# Nanobody replacements against a Chloroflexota acyltransferase domain protein

The site on this phospholipid/glycerol acyltransferase domain-containing protein from Chloroflexota posed a mixed chemical problem. Its loops and helices interspersed charged residues with aromatic and aliphatic ones, so a binder had to cover nonpolar surface without stranding polar groups away from water. All structures and outcomes here were computed rather than measured, and real binding may differ.

Target sequence: MTVAQPSNEVKFPHPIPGAPLISRLLMMAVSRYHVIGKHNIPRDEQFLMTANHLSYFDVPAIAAALDKQTWLIAFAAKKYKGTLMEPFFRMGSVVWVEQDSPDRRAIVEALNLIKAGYNFGIAPEGHRSRTKALLKGTEGAAFLATRANVQILPVGIWGTERILKHPRPKVTVVFGKPYRLPEGRAKGEQLAEYTDRIMCAIAALLPESYHGVYAGHPLIEEMKTIVRP

Starting nanobody (VHH): QVQLVETGGGLVQPGGSLRLSCAASGFTFEYSVMGWARQVPGKGLEWVSRINPGGAAYYQDSVKGRFTISRDNAKSTVYLQMNSLKPEDTAVYYCAKIQVKGIDIYELWGQGTQVTVSS

In silico complex, binder last:
């Protein structure tokens, strides 16, 4: 039976073919690249990746660790579309967003992509950290994880902020064990608590000097046991 | 116009195997999440498996370990290999295409193929 359908289809840019290999070659050229916990990347179950963000090089650093069968969709600022920076962000698929805006449409689009079966990546900090340590997280990741009932793959990244400022600095990417937040419609204080858990899970994978606004937070110790690489 | 054509259903004894195929046309197959759902007699429609464009596969708990979804993007075809079949797997199996358009999700269905597991 043929069913008429809307003529519109979600379109995203294709990932660059061979993106993991290209990213690995790049990271080997500009850094001493080191990955911990790669086995924690789910292969048979969907995930929401949450990572801190220190550098534009975080994108290829993550992509270099993914195999060719992992298709990760992430946000990218619209101002980079059509520029020389676009190939850099296109190591995976992207959803283009306005920078510095609470982008409710982008979060709902991400939720629908996750519900459809796509893997999705988000930097809960909302932007690159200029302090080179964790910033206060936004609630988007907690919203996505609870509304889509999807496991969270926590990622800690450091050393990328030193690329092109030091000769081939050590860069480390740590994939922690996936975990879940309770499913449901979290509100207010509950979303803030879940956001702290997400950020402390990332902090648990980072050296103490990168903990930033979460330094000394009691949830870091709890999350260390849950997300241990 | 989107078309999904399922084949490979039939009658099989418990413990047996079947391989379902879904030939797809009328859309950009390689960008789509594809999947299988089933209509169990006397029950509603239930999700069975999905596969994203990169090949990551997801399964309902009741079929995990027994069923394998795969895709061939060059042939615009999705497969469901069903092993260790049980009588409760008896259903009409539908190929599904999932489309996300901004804030809207659409599920488009094929005609279905009957799978009957009976001794």
């Amino acid at each position: 039976m043929t069913v008429a359908q809307p003529s519109n289809e979600v379109k995203f840019p294709h990932p660059i073919p061979g993106a993991p290999l290209i990213s690995r070659l790049l990271m080997m050229a500009v850094s001493r690249y080191h990955v911990i916990g790669k086995h924690n990347i789910p292969r048979d179950e969907q995930f929401l990746m949450t990572a801190n963000h220190l550098s534009y090089f975080d994108v290829p650093a993550i992509a270099a660790a993914l195999d060719k069968q992992t298709w990760l969709i992430a946000f990218a600022a619209k101002k980079y579309k059509g520029t020389l920076m676009e190939p850099f962000f296109r190591m995976g698929s992207v959803v283009w967003v306005e920078q510095d805006s609470p982008d409710r449409r982008a979060i709902v689009e991400a939720l629908n992509l996750i519900k459809a079966g796509y893997n999705f990546g988000i930097a809960p900090e909302g932007h690159r950290s200029r302090t080179k340590a964790l910033l206060k997280g936004t609630e988007g990741a907690a919203f996505l994880a609870t509304r889509a009932n999807v496991q969270i793959l926590p990622v800690g990244i450091w050393g990328t902020e030193r690329i092109l400022k030091h000769p081939r600095p050590k860069v480390t990417v740590v994939f922690g064990k996936p975990y879940r937040l309770p499913e449901g419609r979290a509100k207010g204080e509950q979303l803030a608590e879940y956001t702290d858990r997400i950020m402390c899970a990332i902090a648990a994978l980072l050296p103490e000097s990168y903990h930033g606004v979460y330094a000394g937070h009691p949830l870091i110790e709890e999350m260390k046991t849950i997300v241990r690489p | 116009q989107v078309q999904l054509v399922e084949t490979g259903g039939g009658l099989v004894q418990p413990g047996g195997s079947l391989r379902l195929s879904c030939a797809a046309s009328g859309f950009t197959f390689e960008y789509s999440v594809m999947g299988w759902a089933r209509q169990v007699p006397g029950k509603g429609l239930e999700w069975v498996s999905r596969i994203n464009p990169g090949g990551a596969a997801y399964y309902q708990d009741s079929v995990k370990g027994r069923f394998t979804i795969s895709r061939d993007n060059a042939k615009s075809t999705v497969y469901l290999q069903m092993n260790s079949l049980k009588p409760e797997d008896t259903a009409v199996y539908y190929c599904a295409k999932i489309q996300v358009k901004g804030i809207d999700i659409y599920e488009l269905w094929g005609q279905g193929t009957q799978v009957t597991v009976s001794s």

Numbering is sequential along each chain, and residues belong to the binder unless marked as the target's. Each variant was built on the template, meaning the best design so far. The starting design had no reliably modelled binding position.

## Glu30Arg + Tyr31Phe + Leu108Ala

With these replacements, predicted affinity diminished versus the template. They reversed a charge and removed a hydroxyl in CDR1, and shortened a CDR3 side chain. Neither design was placed reliably, so contacts could not explain the decline.

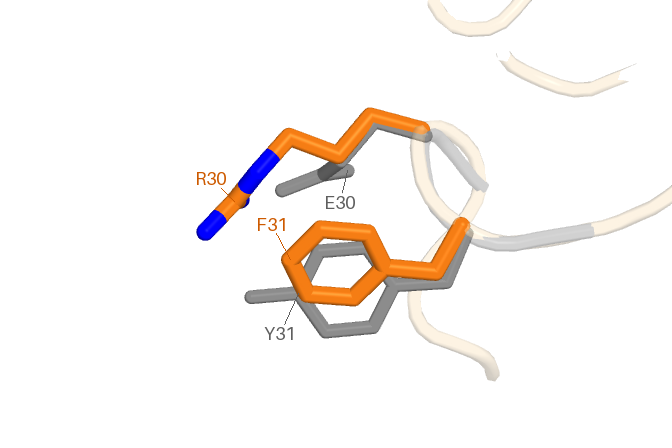
Glu30Arg and Tyr31Phe are overlaid with old side chains gray and new ones orange; target residues, blue in other close-ups, are too distant to appear. Here and below, any dashes link polar atoms that lie close in one sampled model; the text counts only contacts that most of the models share.

## Pro53Arg + Gly54Thr

Set against the template, this variant showed inferior predicted binding. CDR2 lost a rigid proline and a flexible glycine, which may have altered its shape, but there was no dependable complex to inspect.

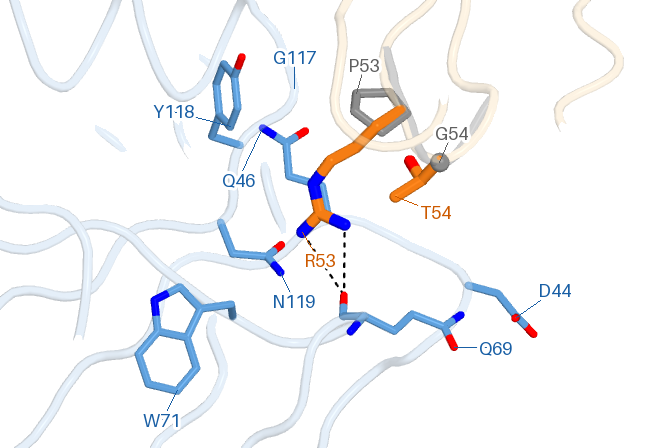
Pro53Arg and Gly54Thr are overlaid near target Gln69, Trp71 and Tyr118.

## Thr28Tyr + Pro53Thr

With this pair installed, the nanobody was predicted to be an inferior binder. CDR1 gained an aromatic ring and CDR2 a small polar side chain. Placement remained uncertain, leaving the cause unknown, and the starting design stayed as the template.

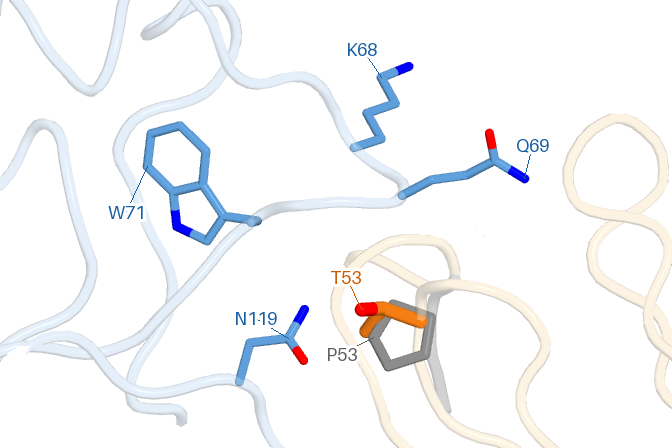
Pro53Thr is overlaid near target Lys68, Gln69 and Trp71.

## Ala56Ile + Lys101Ala + Ile103Leu

The effect of these replacements on computed binding was favorable, and a credible complex emerged. In CDR2, Ile56 lay against target Asp44 and Glu45. In CDR3, Ala101 rested on target Pro6, while Leu103 met target Val108 and hydrogen-bonded through its backbone to target Asn112.

Better nonpolar fit plausibly helped, since even acidic residues offer carbon surface, but no single replacement could be credited. All three were carried forward.

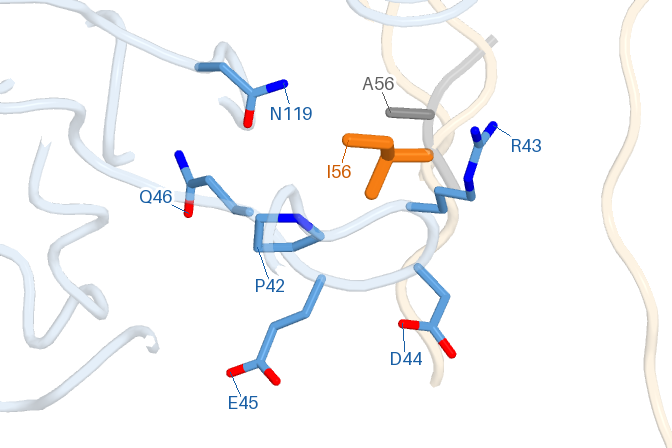
Ala56Ile is shown beside target Arg43, Asp44, Glu45 and Gln46.

## Arg50Leu + Ile105Leu

Predicted affinity diminished sharply with this pair. In the template, Arg50 of CDR2 hydrogen-bonded to the backbone of target Lys115, and Ile105 of CDR3 leaned on target Asn112 and Lys115. A leucine side chain cannot donate that bond and branches differently from isoleucine. Either change could explain why the variant no longer docked convincingly.

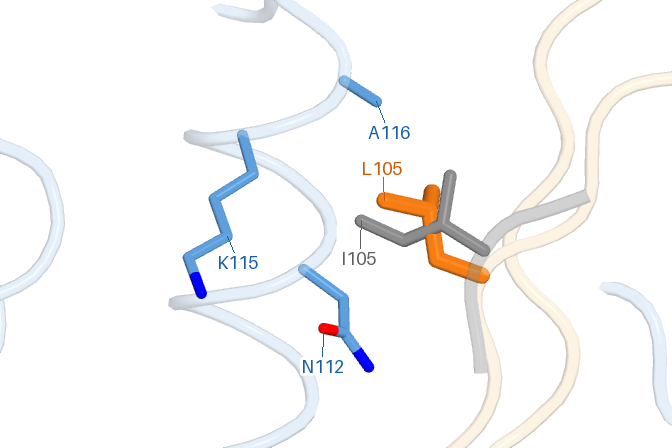
Ile105Leu is shown with target Asn112, Lys115 and Ala116.

## Pro53Leu + Asp104Arg

Compared with the template, this variant's modelled binding was far inferior, with no reliable placement. Pro53 had nestled against target Trp71 and Tyr118, whereas Asp104 of CDR3 only grazed target Asn112. Proline's compact ring suits aromatic surfaces and leucine may have fitted poorly, though the charge reversal could also have contributed.

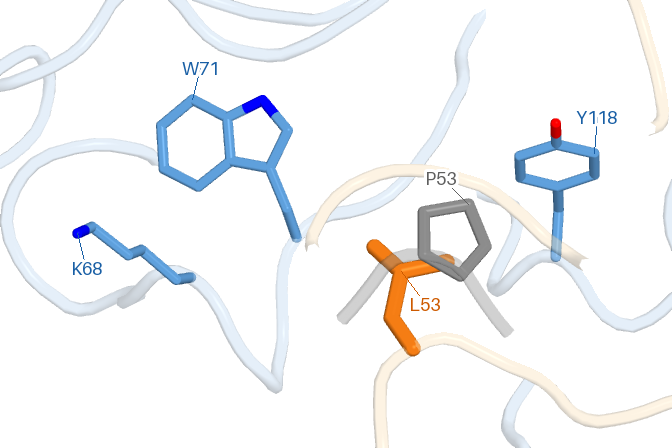
Pro53Leu is shown with target Lys68, Trp71 and Tyr118.

## Ala57Glu + Tyr58Gln + Gly102Ser

Carrying these replacements, the nanobody was predicted to be a roughly equivalent binder. In CDR2, position 57 still only brushed target Asp44. Gln58 hydrogen-bonded to target Gln46, replacing tyrosine's packing against target Gln46 and Gly117 and its bond to the latter's backbone.

In CDR3, where Gly102 had made only glancing contacts, Ser102 bonded to target Glu109 and, through its backbone, target Asn112. However, Leu103 lost its contacts and Tyr94 left target Met1. Gains and losses apparently cancelled, and the template was kept.

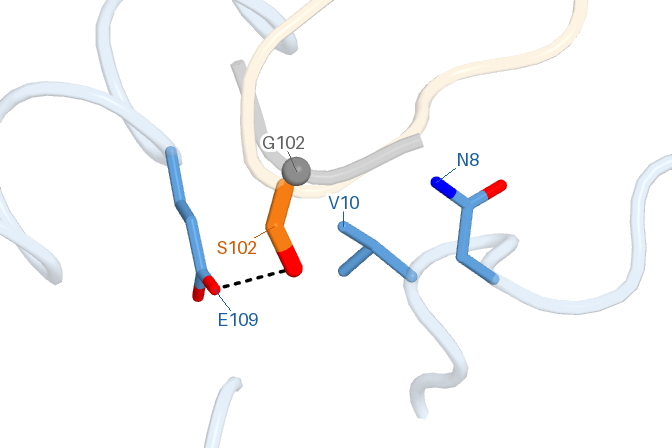
Gly102Ser is shown with target Asn8, Val10 and Glu109.

## Tyr31Ser + Gly54Asn + Val100His

The effect of this trio on predicted binding was strongly detrimental, leaving no credible complex. Tyr31 had covered target His14 and Trp71 and hydrogen-bonded to the histidine, while Gly54 skimmed target Gln69 and Trp71. Val100 of CDR3 had paired backbones with target Val10 and fitted among target Val10, Asn112 and Leu113. Serine probably gave up useful aromatic packing, and histidine may have been too large and polar for valine's niche.

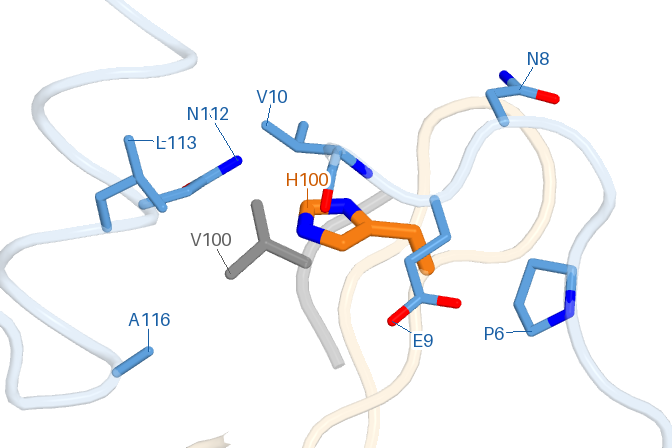
Val100His is overlaid on the template's pose near target Val10, Asn112 and Leu113.

## Thr28Asp + Gly102Asp

With these two aspartates, predicted affinity improved over the template. Thr28 had lacked a steady partner, but Asp28 packed against target His14 and hydrogen-bonded to it. Asp102 replaced glycine's light contacts with a salt bridge to target Arg105 and a backbone-to-backbone bond with target Asn8. Elsewhere, Gln1 reached target Thr2, and Gln111 replaced Tyr94 against target Met1.

Each carboxylate found a complementary partner, so either or both may have helped. Both entered the template.

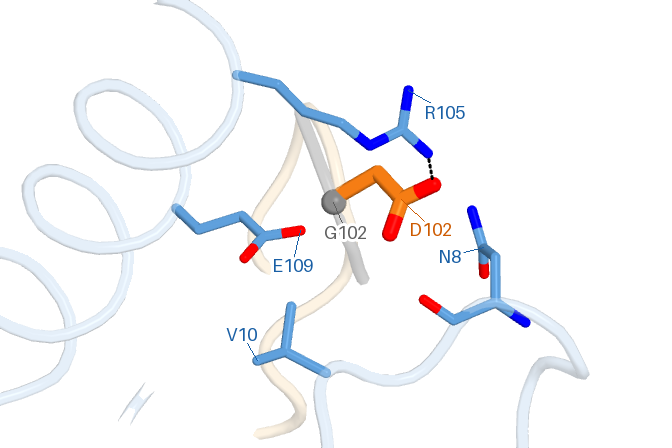
Gly102Asp is shown with target Asn8, Arg105 and Glu109.

## Ile56Lys + Tyr106Ile

Against the new template, this variant's computed binding was far inferior. Ile56 had rested on target Glu45, and Tyr106 of CDR3 on target Pro6. Although lysine might seem suited to an acidic neighbor, the binding position became uncertain. Losing isoleucine's packing or the ring-on-proline contact may have outweighed any attraction.

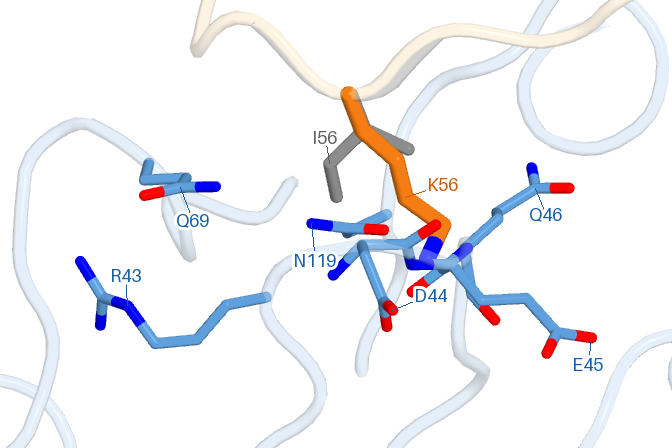
Ile56Lys is overlaid on the template's pose near target Arg43, Asp44 and Glu45.

## Gly54Leu + Ile98Val

With this pair in place, the nanobody was expected to be a much poorer binder, and it lacked a settled orientation. Gly54 had lightly touched target Gln69, and Ile98 of CDR3 had covered target Ala116. Leucine may have crowded the CDR2 turn, while the shorter valine may have loosened the fit against alanine.

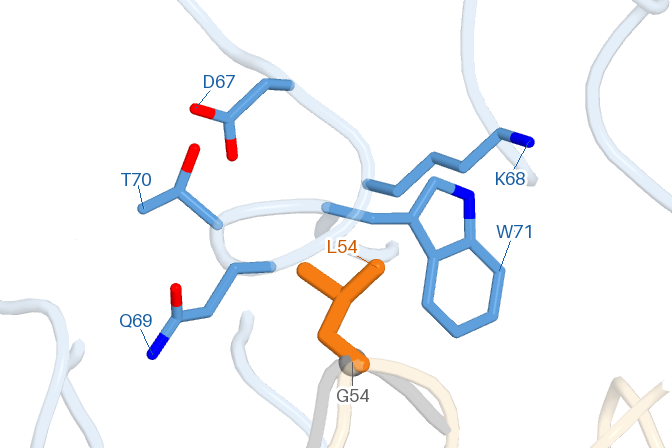
Gly54Leu is overlaid on the template's pose near target Lys68, Gln69 and Trp71.

## Asp28Pro + Val33Trp

The modelled effect of these CDR1 replacements on binding was severely detrimental, and reliable docking was lost. Proline could not reproduce aspartate's hydrogen bond to target His14. Val33 had lain along target Ala116, Gly117 and Tyr118, bonding through its backbone to the last, so tryptophan probably had too little room.

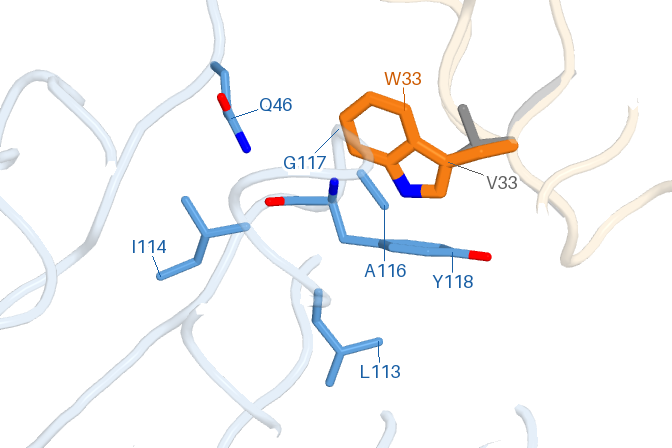
Val33Trp is overlaid on the template's pose near target Ala116, Gly117 and Tyr118.

## Phe27Thr + Gly54Ser + Ile56His

Predicted affinity fell far below the template's with these replacements, and placement became unreliable. Phe27 of CDR1 and Gly54 had only grazed target Gln5 and Gln69, respectively, so their contacts explained little. They may have supported loop shape, or histidine may have disrupted the packing of position 56 against target Glu45.

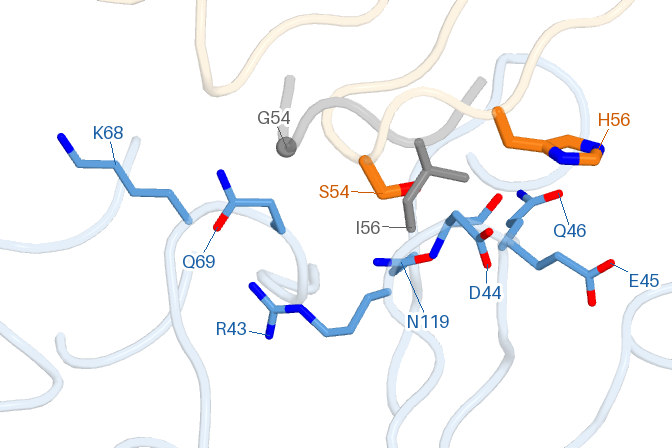
Ile56His and Gly54Ser are shown with target Asp44, Glu45 and Gln69.

## Gln99Asn + Leu108Val

Set beside the template, this variant was far inferior in predicted binding and gave no dependable complex. In CDR3, Gln99 had contacted target Pro6 and Glu9, and Leu108 target Val3 and Gln5. Both replacements preserved chemical character but removed a carbon, suggesting that reach toward the target's N-terminal segment mattered.

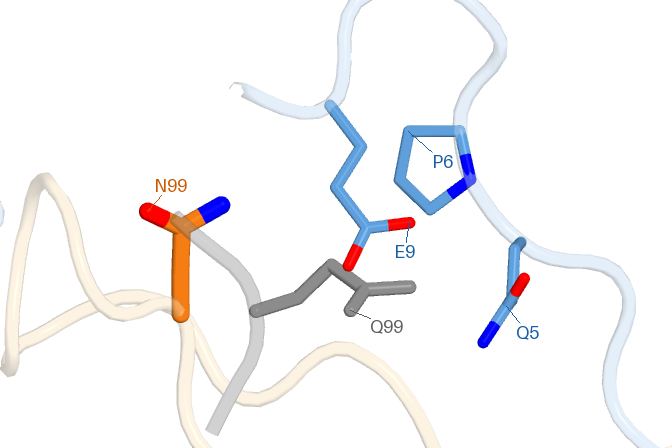
Gln99Asn is overlaid on the template's pose near target Gln5, Pro6 and Glu9.

## Ser32Ala + Tyr58Lys

With these replacements installed, the nanobody was predicted to be a superior binder. Position 32 in CDR1 brushed target Tyr118 before and after. Lys58 traded tyrosine's packing and its bond to target Gly117 for a hydrogen bond to target Gln46. Ile56 gained contact with target Arg43, while Arg50 lost its bond to target Lys115.

Gln58 had also bonded to target Gln46 in a variant with no net gain, so that bond did not clearly explain the improvement. Both replacements were carried forward.

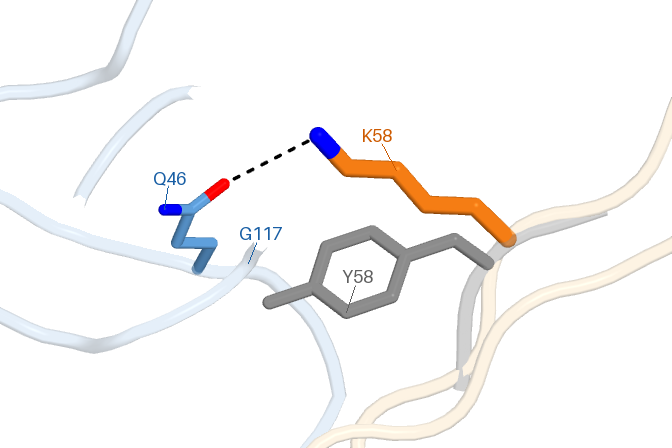
Tyr58Lys is shown with target Gln46 and Gly117.

## Arg50Leu + Pro53Ser

The effect of this pair on computed binding was strongly detrimental, with no trustworthy placement. Arg50 by then only skimmed target Lys115 and Ala116, while Pro53 still sat against target Trp71 and Tyr118. Losing proline's packing was a plausible cause, but Arg50Leu was never tested alone and could not be excluded.

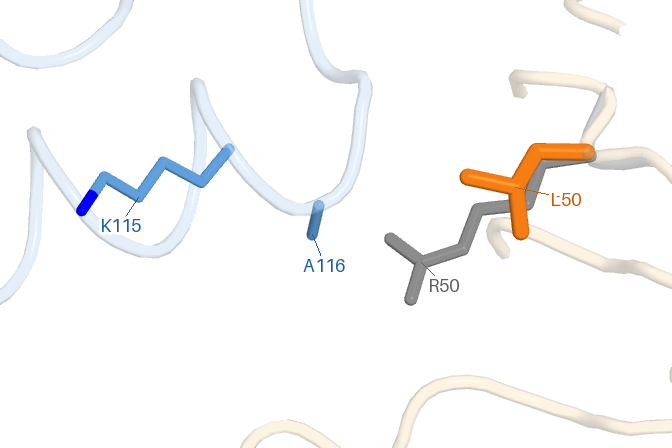
Arg50Leu is overlaid on the template's pose near target Lys115 and Ala116.

## Thr28Asp + Ser32Ala + Ala56Ile + Tyr58Lys + Lys101Ala + Gly102Asp + Ile103Leu

The best design combined these seven replacements. Its predicted binding was far better than the starting design's, and its interface was modelled with moderate confidence.

Final sequence: QVQLVETGGGLVQPGGSLRLSCAASGFDFEYAVMGWARQVPGKGLEWVSRINPGGIAKYQDSVKGRFTISRDNAKSTVYLQMNSLKPEDTAVYYCAKIQVADLDIYELWGQGTQVTVSS

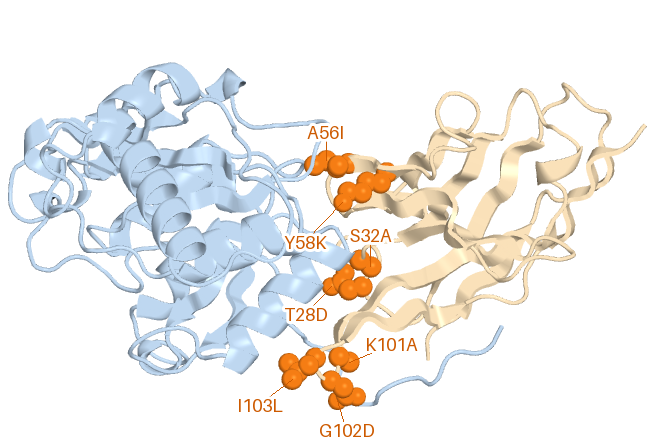
The final complex shows the target in pale blue, the binder in pale orange and the replaced side chains as orange spheres.

## What the predictions favored

The predictions favored closely fitted nonpolar side chains at the center: aromatic Tyr31 and compact Pro53 against target Trp71, Val33 and Ile98 around target Ala116, and Val100 against target Val10 and Leu113. Aliphatic Leu103 and Ile105 followed the target's helix, while small Ala101, aromatic Tyr106 and the long Gln99 and Leu108 held its N-terminal segment. Ile56 covered the target loop from Arg43 to Gln46.

Around these, the favored polar residues had specific partners: Asp28 with target His14, Lys58 with target Gln46, and Lys97 in a salt bridge with target Glu9. Asp102 hydrogen-bonded to target Asn8, although its earlier salt bridge was absent from the final model.

The predictions disfavored variants that replaced Arg50, Pro53 or Gly54, enlarged Val33 or Val100, made Ile56 polar, removed the rings at 31 or 106, or shortened Ile98, Gln99 or Leu108. Because replacements always came in groups, each single-position preference remained an inference.